# Side-chain substitutions in a minibinder against an Acidisoma DUF937 protein

The target is a DUF937 domain-containing protein from Acidisoma, and the sequence used here may represent one domain of it.

Target sequence: MSGLFGQILQSLGMGEAEQNAAPVVHGALSDVLNLNSPDGINNLANSFAASGLGQHVQSWIGSGGNIPITAEQVQGVLSNDQVQALIQRTGLPIAALMPLVSKLLPHAVDQATPGGATPNTDSQNV

Starting minibinder, 63 residues: SAEIAALYRRSARAFRRMERLWREGKVRTRAEIERAFREIMREERLDEEYVRAHADFFIAVFA

Modelled complex:
Amino acid sequence: MSGLFGQILQSLGMGEAEQNAAPVVHGALSDVLNLNSPDGINNLANSFAASGLGQHVQSWIGSGGNIPITAEQVQGVLSNDQVQALIQRTGLPIAALMPLVSKLLPHAVDQATPGGATPNTDSQNV
Amino acid sequence: SAEIAALYRRSARAFRRMERLWREGKVRTRAEIERAFREIMREERLDEEYVRAHADFFIAVFA
Repeated sequence: MSGLFGQILQSLGMGEAEQNAAPVVHGALSDVLNLNSPDGINNLANSFAASGLGQHVQSWIGSGGNIPITAEQVQGVLSNDQVQALIQRTGLPIAALMPLVSKLLPHAVDQATPGGATPNTDSQNV
Repeated sequence: SAEIAALYRRSARAFRRMERLWREGKVRTRAEIERAFREIMREERLDEEYVRAHADFFIAVFA
């Protein structure tokens, strides 16, 4: 995690304890949502689009600024199984986990999609 | 989902109740915080297996 990641966390109002938990949550997001695979990115994008949040996920894939989401919006997108897996992998109470997920998910998707390729096409550009 | 949203609300309420006890000086040590969380989480119908996780996070953030 670079100094840029730390600057992002501070701009989101995260205290030291949240910053210490962020790498664990970031890793759990990547694993549980399968973000290192086009299938995982496509599934996430489809889930967000179905919830009316397609612009949000597209901003995270694109090279521009990331549109923020709320913990409530994330609760509507993630399945029960995904949330339980995140709880198990992070060891965090859900009240702490969901706000961190809402703050970290845009960054995790952005990092998983270098070059701004859309996940629903064969145009996985380098 | 409605189930996850309800779980989130109950966990968040548990933290707000603990924060109130902390600000009022009614809990100070880890043992007192864990004991209070156990009681609060039982009342909120949260899994008591996670009492230590709640205490750990509360202490890291608020104390």

The site on the target includes a largely nonpolar stretch from Leu92 to Pro99, along with the polar helical residues Gln75 and Asn80. The binder faces it with helices 1 and 3. All structures and binding effects described here are computed, and none has been measured.

Each mutant is built from and compared with the reference, meaning the best design so far. Its substitutions are carried forward only if it improves on that reference. Target residues are always identified as such, and all others belong to the binder.

## p.Leu7Val and p.Ala60Trp

Leu7 in helix 1 rests against target Ile94, while Ala60 in helix 3 grazes target Ala17. Carrying these substitutions, the binder is predicted to bind worse than the reference. No reliable complex emerges. Valine may be too short, or tryptophan too bulky, but the two effects cannot be separated.

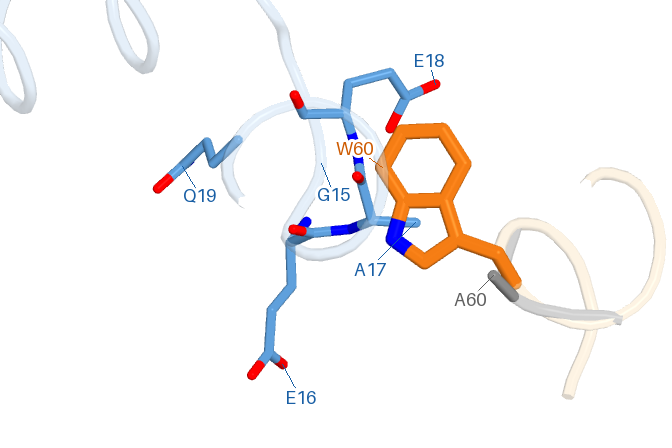
p.Ala60Trp is overlaid on the reference pose near target Glu16, Ala17 and Glu18, with the old side chain gray, the new one orange and target residues blue. Only one of the repeated predictions is pictured each time, with dashes for its possible hydrogen bonds; a bond that most other predictions lack is treated as absent in the text.

## p.Ala2Pro and p.Asp56Arg

Neither Ala2 in helix 1 nor Asp56 in helix 3 makes a lasting target contact. In the prediction, this pair likely disfavors complex formation. The binder's placement becomes uncertain, which the original contacts do not explain.

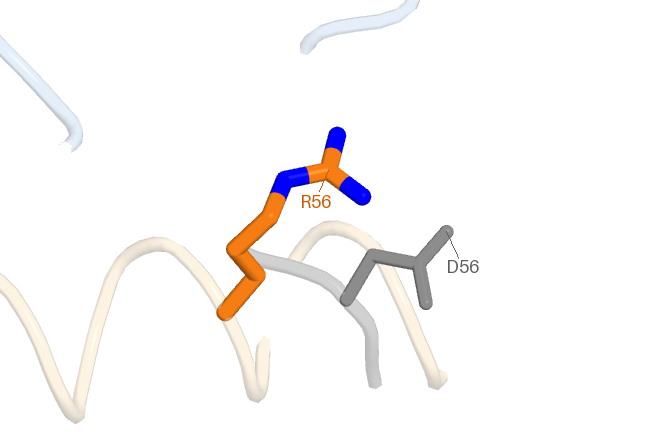
p.Asp56Arg is shown with no target residue close enough to draw.

## p.Ile4Ala and p.Tyr8Ser

In helix 1, Ile4 lies against target Gln75, Asn80 and Val83, and Tyr8 against target Gln75, Ile94, Ala95, Met98 and Pro99. The computed effect is unfavorable for binding. The mutant has no well-defined position, plausibly because both smaller side chains give up packing surface.

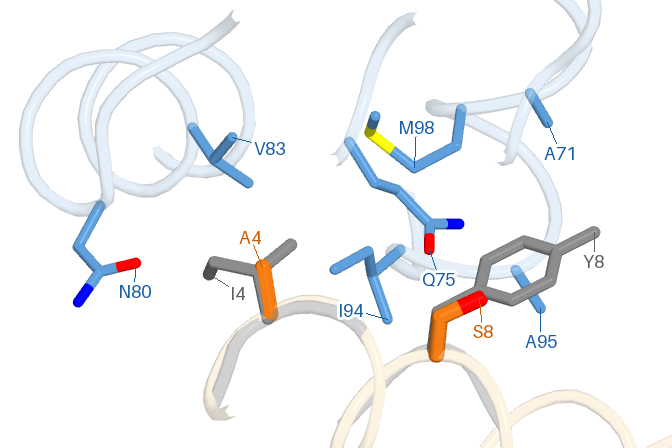
p.Ile4Ala and p.Tyr8Ser are overlaid on the reference pose beside target Gln75, Asn80, Val83 and Met98.

## p.Tyr8His and p.Ala60Ser

Tyr8 covers the patch around target Met98, whereas Ala60 only brushes target Ala17. With these substitutions, the binder is expected to hold the target far less firmly. No dependable arrangement is found. Histidine retains a ring, but may be too small and polar for this patch.

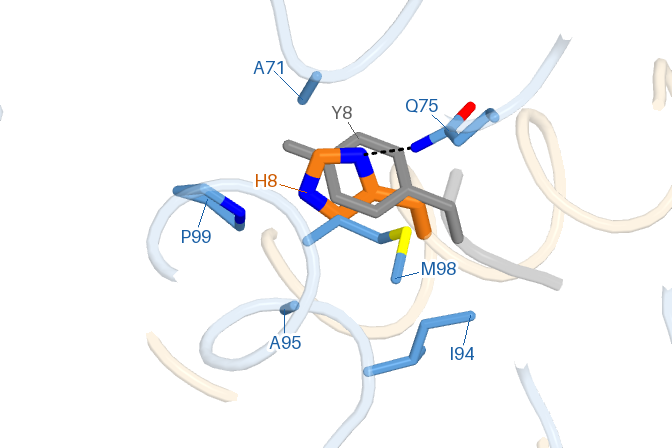
p.Tyr8His is shown among target Ile94, Ala95, Met98 and Pro99.

## p.Tyr8Asn and p.Ala60Trp

An amide replaces the ring beside target Met98, and an indole replaces the methyl group near target Ala17. Evaluated for predicted binding, the pair is strongly unfavorable. The docking is unresolved. Loss of the tyrosine's packing is a likely cause, although tryptophan may contribute.

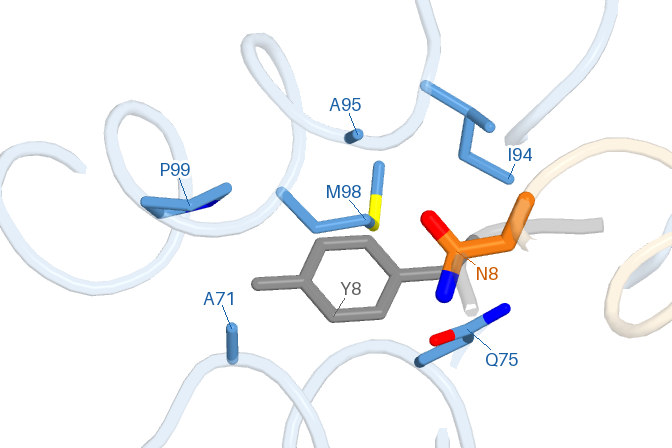
p.Tyr8Asn is shown with target Gln75, Ile94, Met98 and Pro99.

## p.Ser11Lys and p.Ala12Phe

Ser11 in helix 1 sits against target Ala95 and hydrogen-bonds to its backbone, while Ala12 just reaches the same residue. This mutant is modelled as a much weaker binder than the reference. It cannot be placed with confidence, suggesting that large side chains obstruct the helix's close approach.

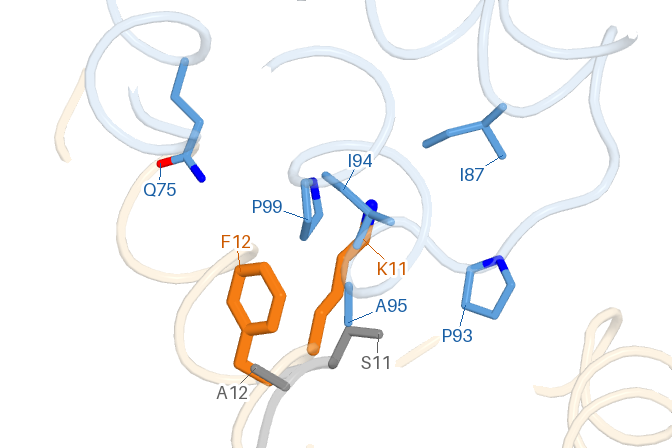
p.Ser11Lys and p.Ala12Phe are overlaid on the reference pose near target Pro93, Ile94 and Ala95.

## p.Ala12Lys and p.Ala53Asn

Ala12 has marginal contact with target Ala95, as does Ala53 in helix 3 with target Gly91 and Pro93. Carrying both substitutions, the binder is predicted to bind better, and it becomes the reference.

Lys12 forms a salt bridge with target Glu72, and Asn53 meets target Gly91, hydrogen-bonding to its backbone. Tyr8 also trades contact with target Gln75 for target Ala71. The longer side chains apparently reach polar partners unavailable to alanine, though either could account for the gain.

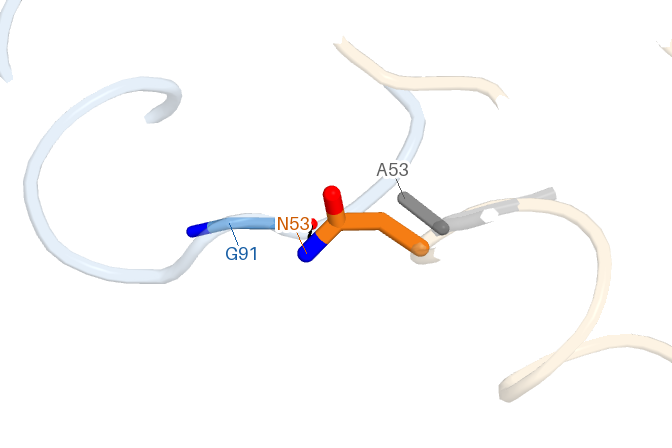
p.Ala53Asn is shown beside target Gly91.

## p.Phe15Asp and p.Asn53Ser

Phe15 in helix 1 covers target Pro93 and Ala95, and Asn53 bonds to the backbone of target Gly91. The prediction is that this pair strongly disfavors complex formation. No settled binding mode appears. Aspartate probably suits this nonpolar surface poorly, since burying an unpaired charge is costly.

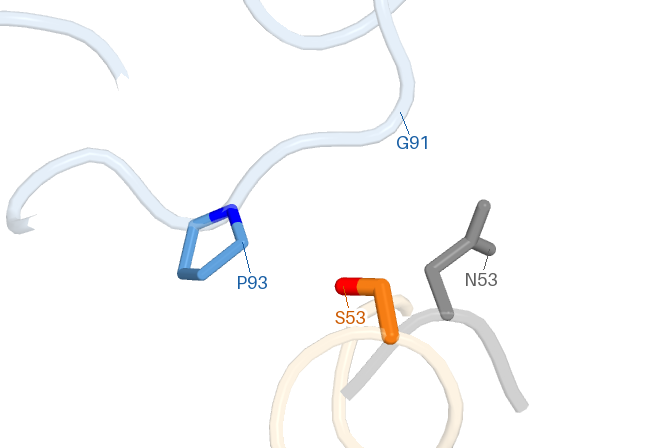
p.Asn53Ser is shown with target Gly91 and Pro93.

## p.Ala5Lys and p.Asn53Ser

Ala5 in helix 1 skims target Gln75, and the asparagine facing target Gly91 is again shortened. The modelled effect on binding is unfavorable. Lys5 still only skims target Gln75, which Tyr8 contacts once more. Ser53 keeps the backbone hydrogen bond but loses its packing against target Gly91. That loss or the added charge may be responsible.

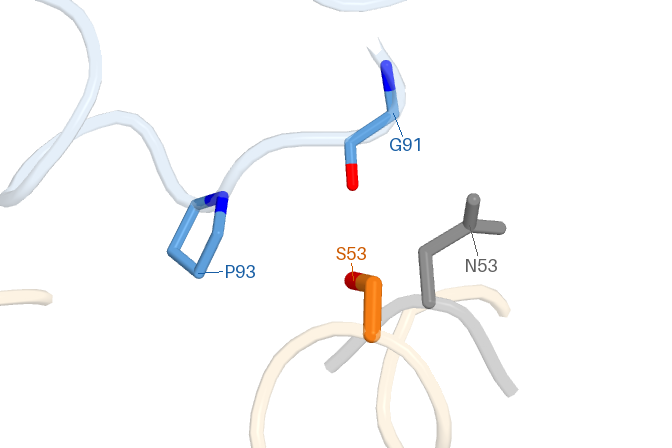
p.Asn53Ser is shown next to target loop residues Gly91 and Pro93.

## p.Leu7Glu and p.Tyr50Asp

Leu7 contacts target Ile94, and Tyr50 in helix 3 leans on target Ile87. With acids at both positions, the binder is predicted to hold the target more firmly, and both substitutions enter the reference.

Glu7 still lies against target Ile94, presumably through its methylene groups, while Asp50 scarcely reaches target Ile87. Asn53 gives up target Gly91, including the hydrogen bond, to rest on target Leu92 and Pro93, and Tyr8 regains target Gln75. The binder may be seated better, but these contacts do not clearly explain the gain.

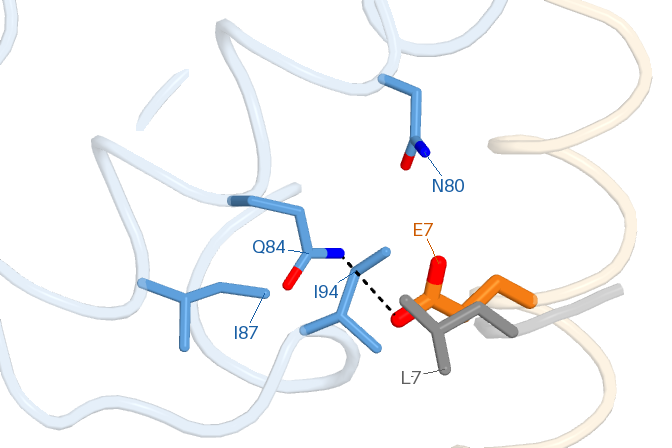
p.Leu7Glu is shown among target Asn80, Gln84, Ile87 and Ile94.

## p.Ser11Leu and p.Phe15His

Ser11 bonds to the backbone of target Ala95, and Phe15 now touches target Phe5, Pro93 and Ala95. The computed verdict on binding is strongly unfavorable. The complex is poorly defined. Leucine cannot supply the side-chain hydrogen bond and histidine is less hydrophobic than phenylalanine, so both may do harm.

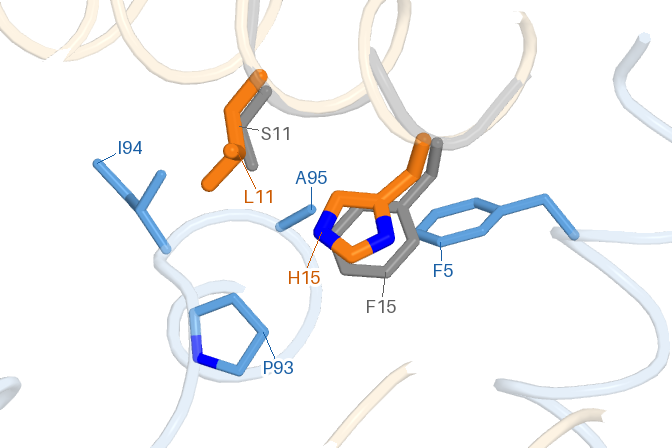
p.Ser11Leu and p.Phe15His are overlaid on the reference pose near target Phe5, Pro93 and Ala95.

## p.Glu3Lys and p.Phe57Arg

In this reference, Glu3 in helix 1 only grazes target Asn80, while Phe57 in helix 3 meets target Leu9, Pro93 and Ala96. The mutant is about the same in predicted binding and is not retained. Lys3 has no persistent contact, but Arg57 keeps target Pro93 and Ala96. Its long chain and flat tip may partly stand in for the ring.

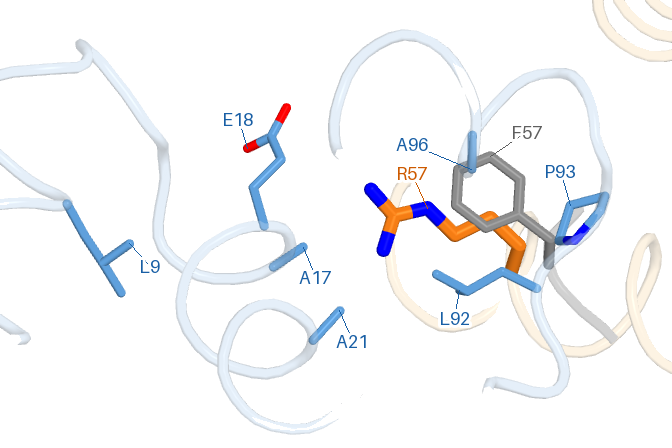
p.Phe57Arg is shown with target Leu9, Glu18, Pro93 and Ala96.

## p.Ala5Tyr and p.Ser11Tyr

Ala5 now sits against target Gln75, and Ser11 against target Ala95. Carrying tyrosine at both positions, the binder is expected to bind far worse than the reference. No trustworthy placement results, probably because the rings need more room than this face of the helix allows.

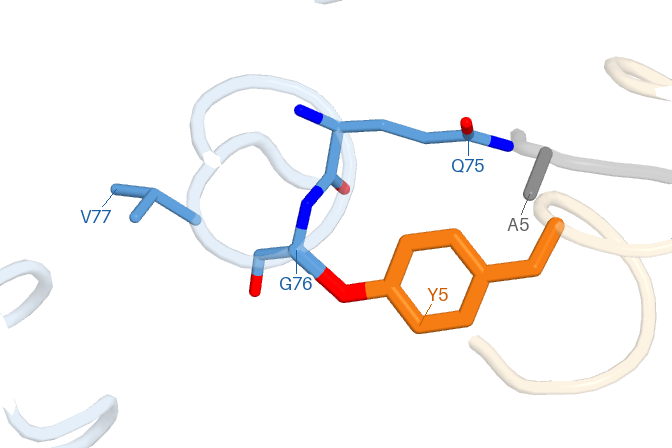
p.Ala5Tyr is shown beside target Gln75, Gly76 and Val77.

## p.Tyr8Lys and p.Glu19Asp

Tyr8 spans target Ala71, Gln75 and the patch around target Met98, while Glu19 in helix 1 has no stable target partner. As modelled, the pair strongly disfavors complex formation. The binder's orientation is unclear. Placing a charge on a nonpolar patch seems the likelier cause.

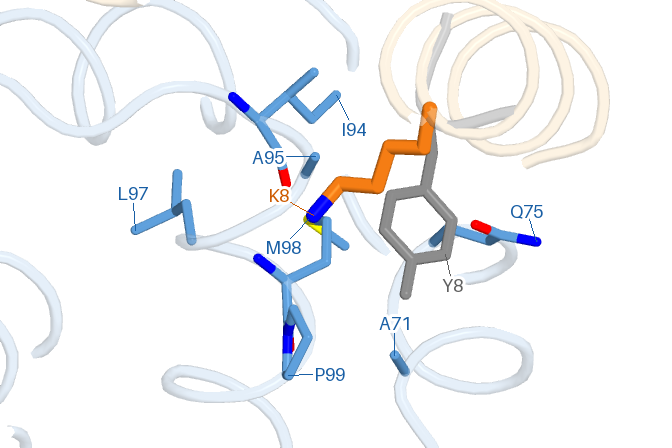
p.Tyr8Lys is overlaid on the reference pose among target Ala71, Ile94, Met98 and Pro99.

## p.Ile4Met and p.Glu19Arg

Ile4 fits against target Gln75, Asn80 and Val83, and Glu19 lies outside the interface. The predicted effect is highly unfavorable for binding. Met4 keeps target Asn80 and Val83 but loses target Gln75, to which the Ala5 backbone now hydrogen-bonds. Arg19 finds no lasting partner. Methionine's flexibility or the charge reversal may matter, as the small contact changes hardly explain so large a loss.

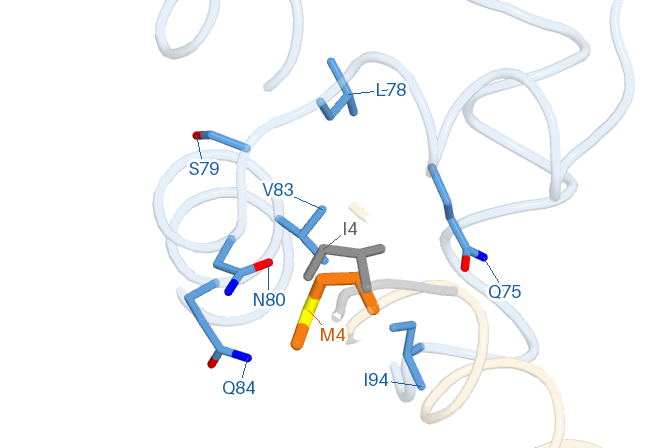
p.Ile4Met is shown with target Gln75, Asn80 and Val83.

## p.Ser1Asp and p.Glu7Gln

Ser1, ahead of helix 1, shares a backbone-to-backbone hydrogen bond with target Gln75, and Glu7 rests on target Ile94. With these substitutions, the binder is computed to hold the target much less firmly. Asp1 preserves the bond, while Gln7 only brushes target Asn80, Gln84 and Ile94. Looser packing or the relocated negative charge could be responsible.

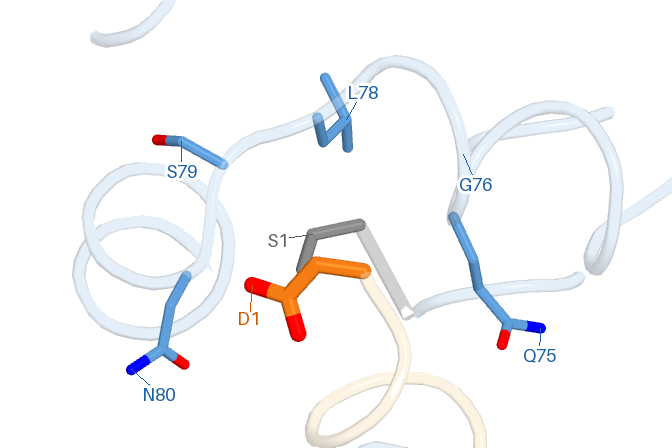
p.Ser1Asp is shown near target Gln75, Gly76 and Asn80.

## p.Tyr8Leu and p.Ser11Arg

Tyr8 and Ser11 both meet target Ala95, from successive helical turns. Assessed for predicted binding, the pair is strongly unfavorable. No convincing complex is obtained. Leucine may cover too little surface, but crowding by arginine could equally explain the result.

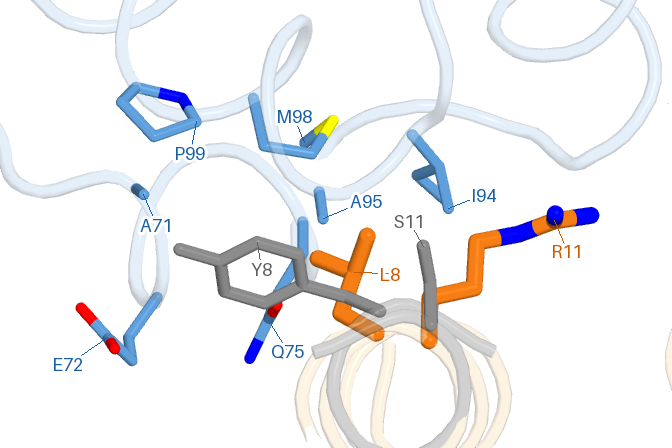
p.Tyr8Leu and p.Ser11Arg are overlaid on the reference pose near target Glu72, Ala95 and Met98.

## p.Ala5Gly and p.Val61Ala

Ala5 contacts target Gln75, and Val61 in helix 3 just reaches target Leu12. This mutant is predicted to be a stronger binder and becomes the reference.

Gly5 only grazes target Gln75, and Tyr8 loses its contact with that residue. Ala61 lightly touches target Ala17, against which Phe57 now also settles. Trimming the side chains may let helix 3 approach more closely, although neither substitution is tested alone.

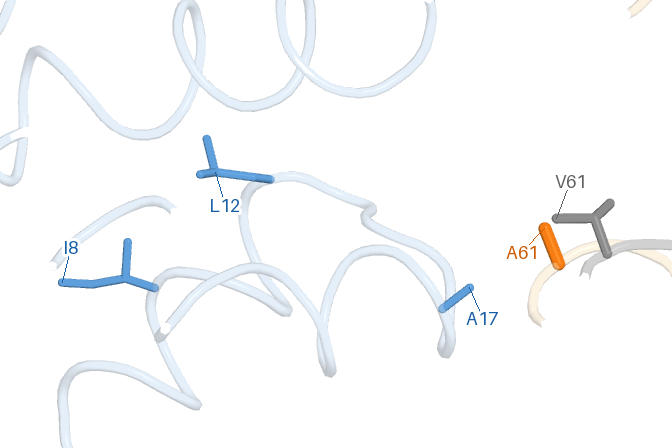
p.Val61Ala is shown with target Ile8, Leu12 and Ala17.

## p.Glu3Asp and p.Phe57Ile

Here Glu3 hydrogen-bonds to target Asn80, and Phe57 spans target Ala17, Glu18, Leu92, Pro93 and Ala96. Carrying these substitutions, the binder is predicted to bind worse than the reference.

Asp3 loses the hydrogen bond, and Ile57 keeps only target Leu92 and Pro93 from the ring's partners. Phe15, Ile57 and Ala61 gain target Ile8, and Phe15 gains target Phe5, but this apparently does not offset the shorter reach of the new side chains.

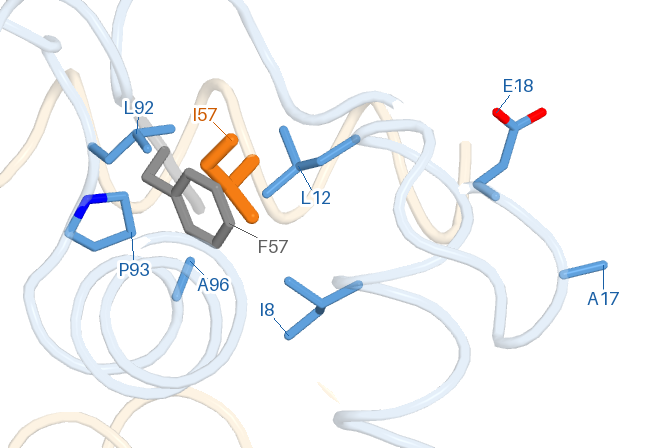
p.Phe57Ile is shown among target Ile8, Ala17, Leu92, Pro93 and Ala96.

## The resulting design and the target's preferences

The best design combines p.Ala5Gly, p.Leu7Glu, p.Ala12Lys, p.Tyr50Asp, p.Ala53Asn and p.Val61Ala. It is predicted to bind far better than the starting minibinder, with a confidently modelled interface.

Final sequence: SAEIGAEYRRSKRAFRRMERLWREGKVRTRAEIERAFREIMREERLDEEDVRNHADFFIAAFA

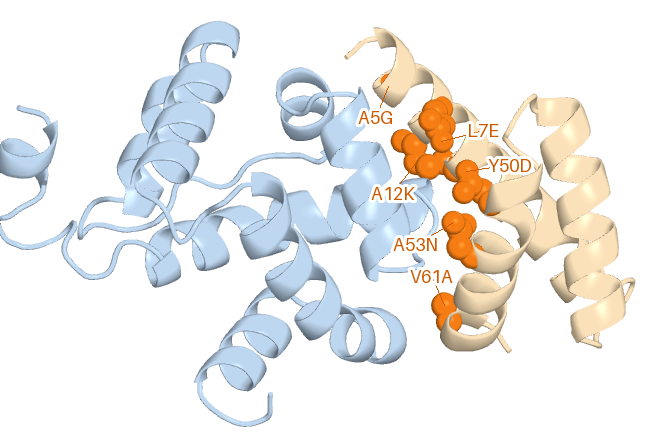
The whole final complex shows the target in pale blue, the binder in pale orange and the side chains that differ from the start as orange spheres.

Because substitutions come in pairs, preferences at single positions remain inferences. In helix 1, the predictions favor branched Ile4 against target Asn80 and Val83, aromatic Tyr8 across target Ile94, Met98 and Pro99, small Ser11 bonded to the backbone of target Ala95, and hydrophobic Phe15 over target Pro93. Around this core, Ser1 and Glu3 hydrogen-bond to target Asn80, Glu7 lies against target Ile94, and Lys12 pairs with target Glu72.

In helix 3, Asn53, His54 and Phe57 gather around target Pro93. Position 57 appears to need reach more than an aromatic ring, while small residues seem to suit positions 5 and 61. The predictions argue most consistently against replacing Tyr8, enlarging Ser11 or making Phe15 polar, since every mutant with such a change loses a well-defined complex.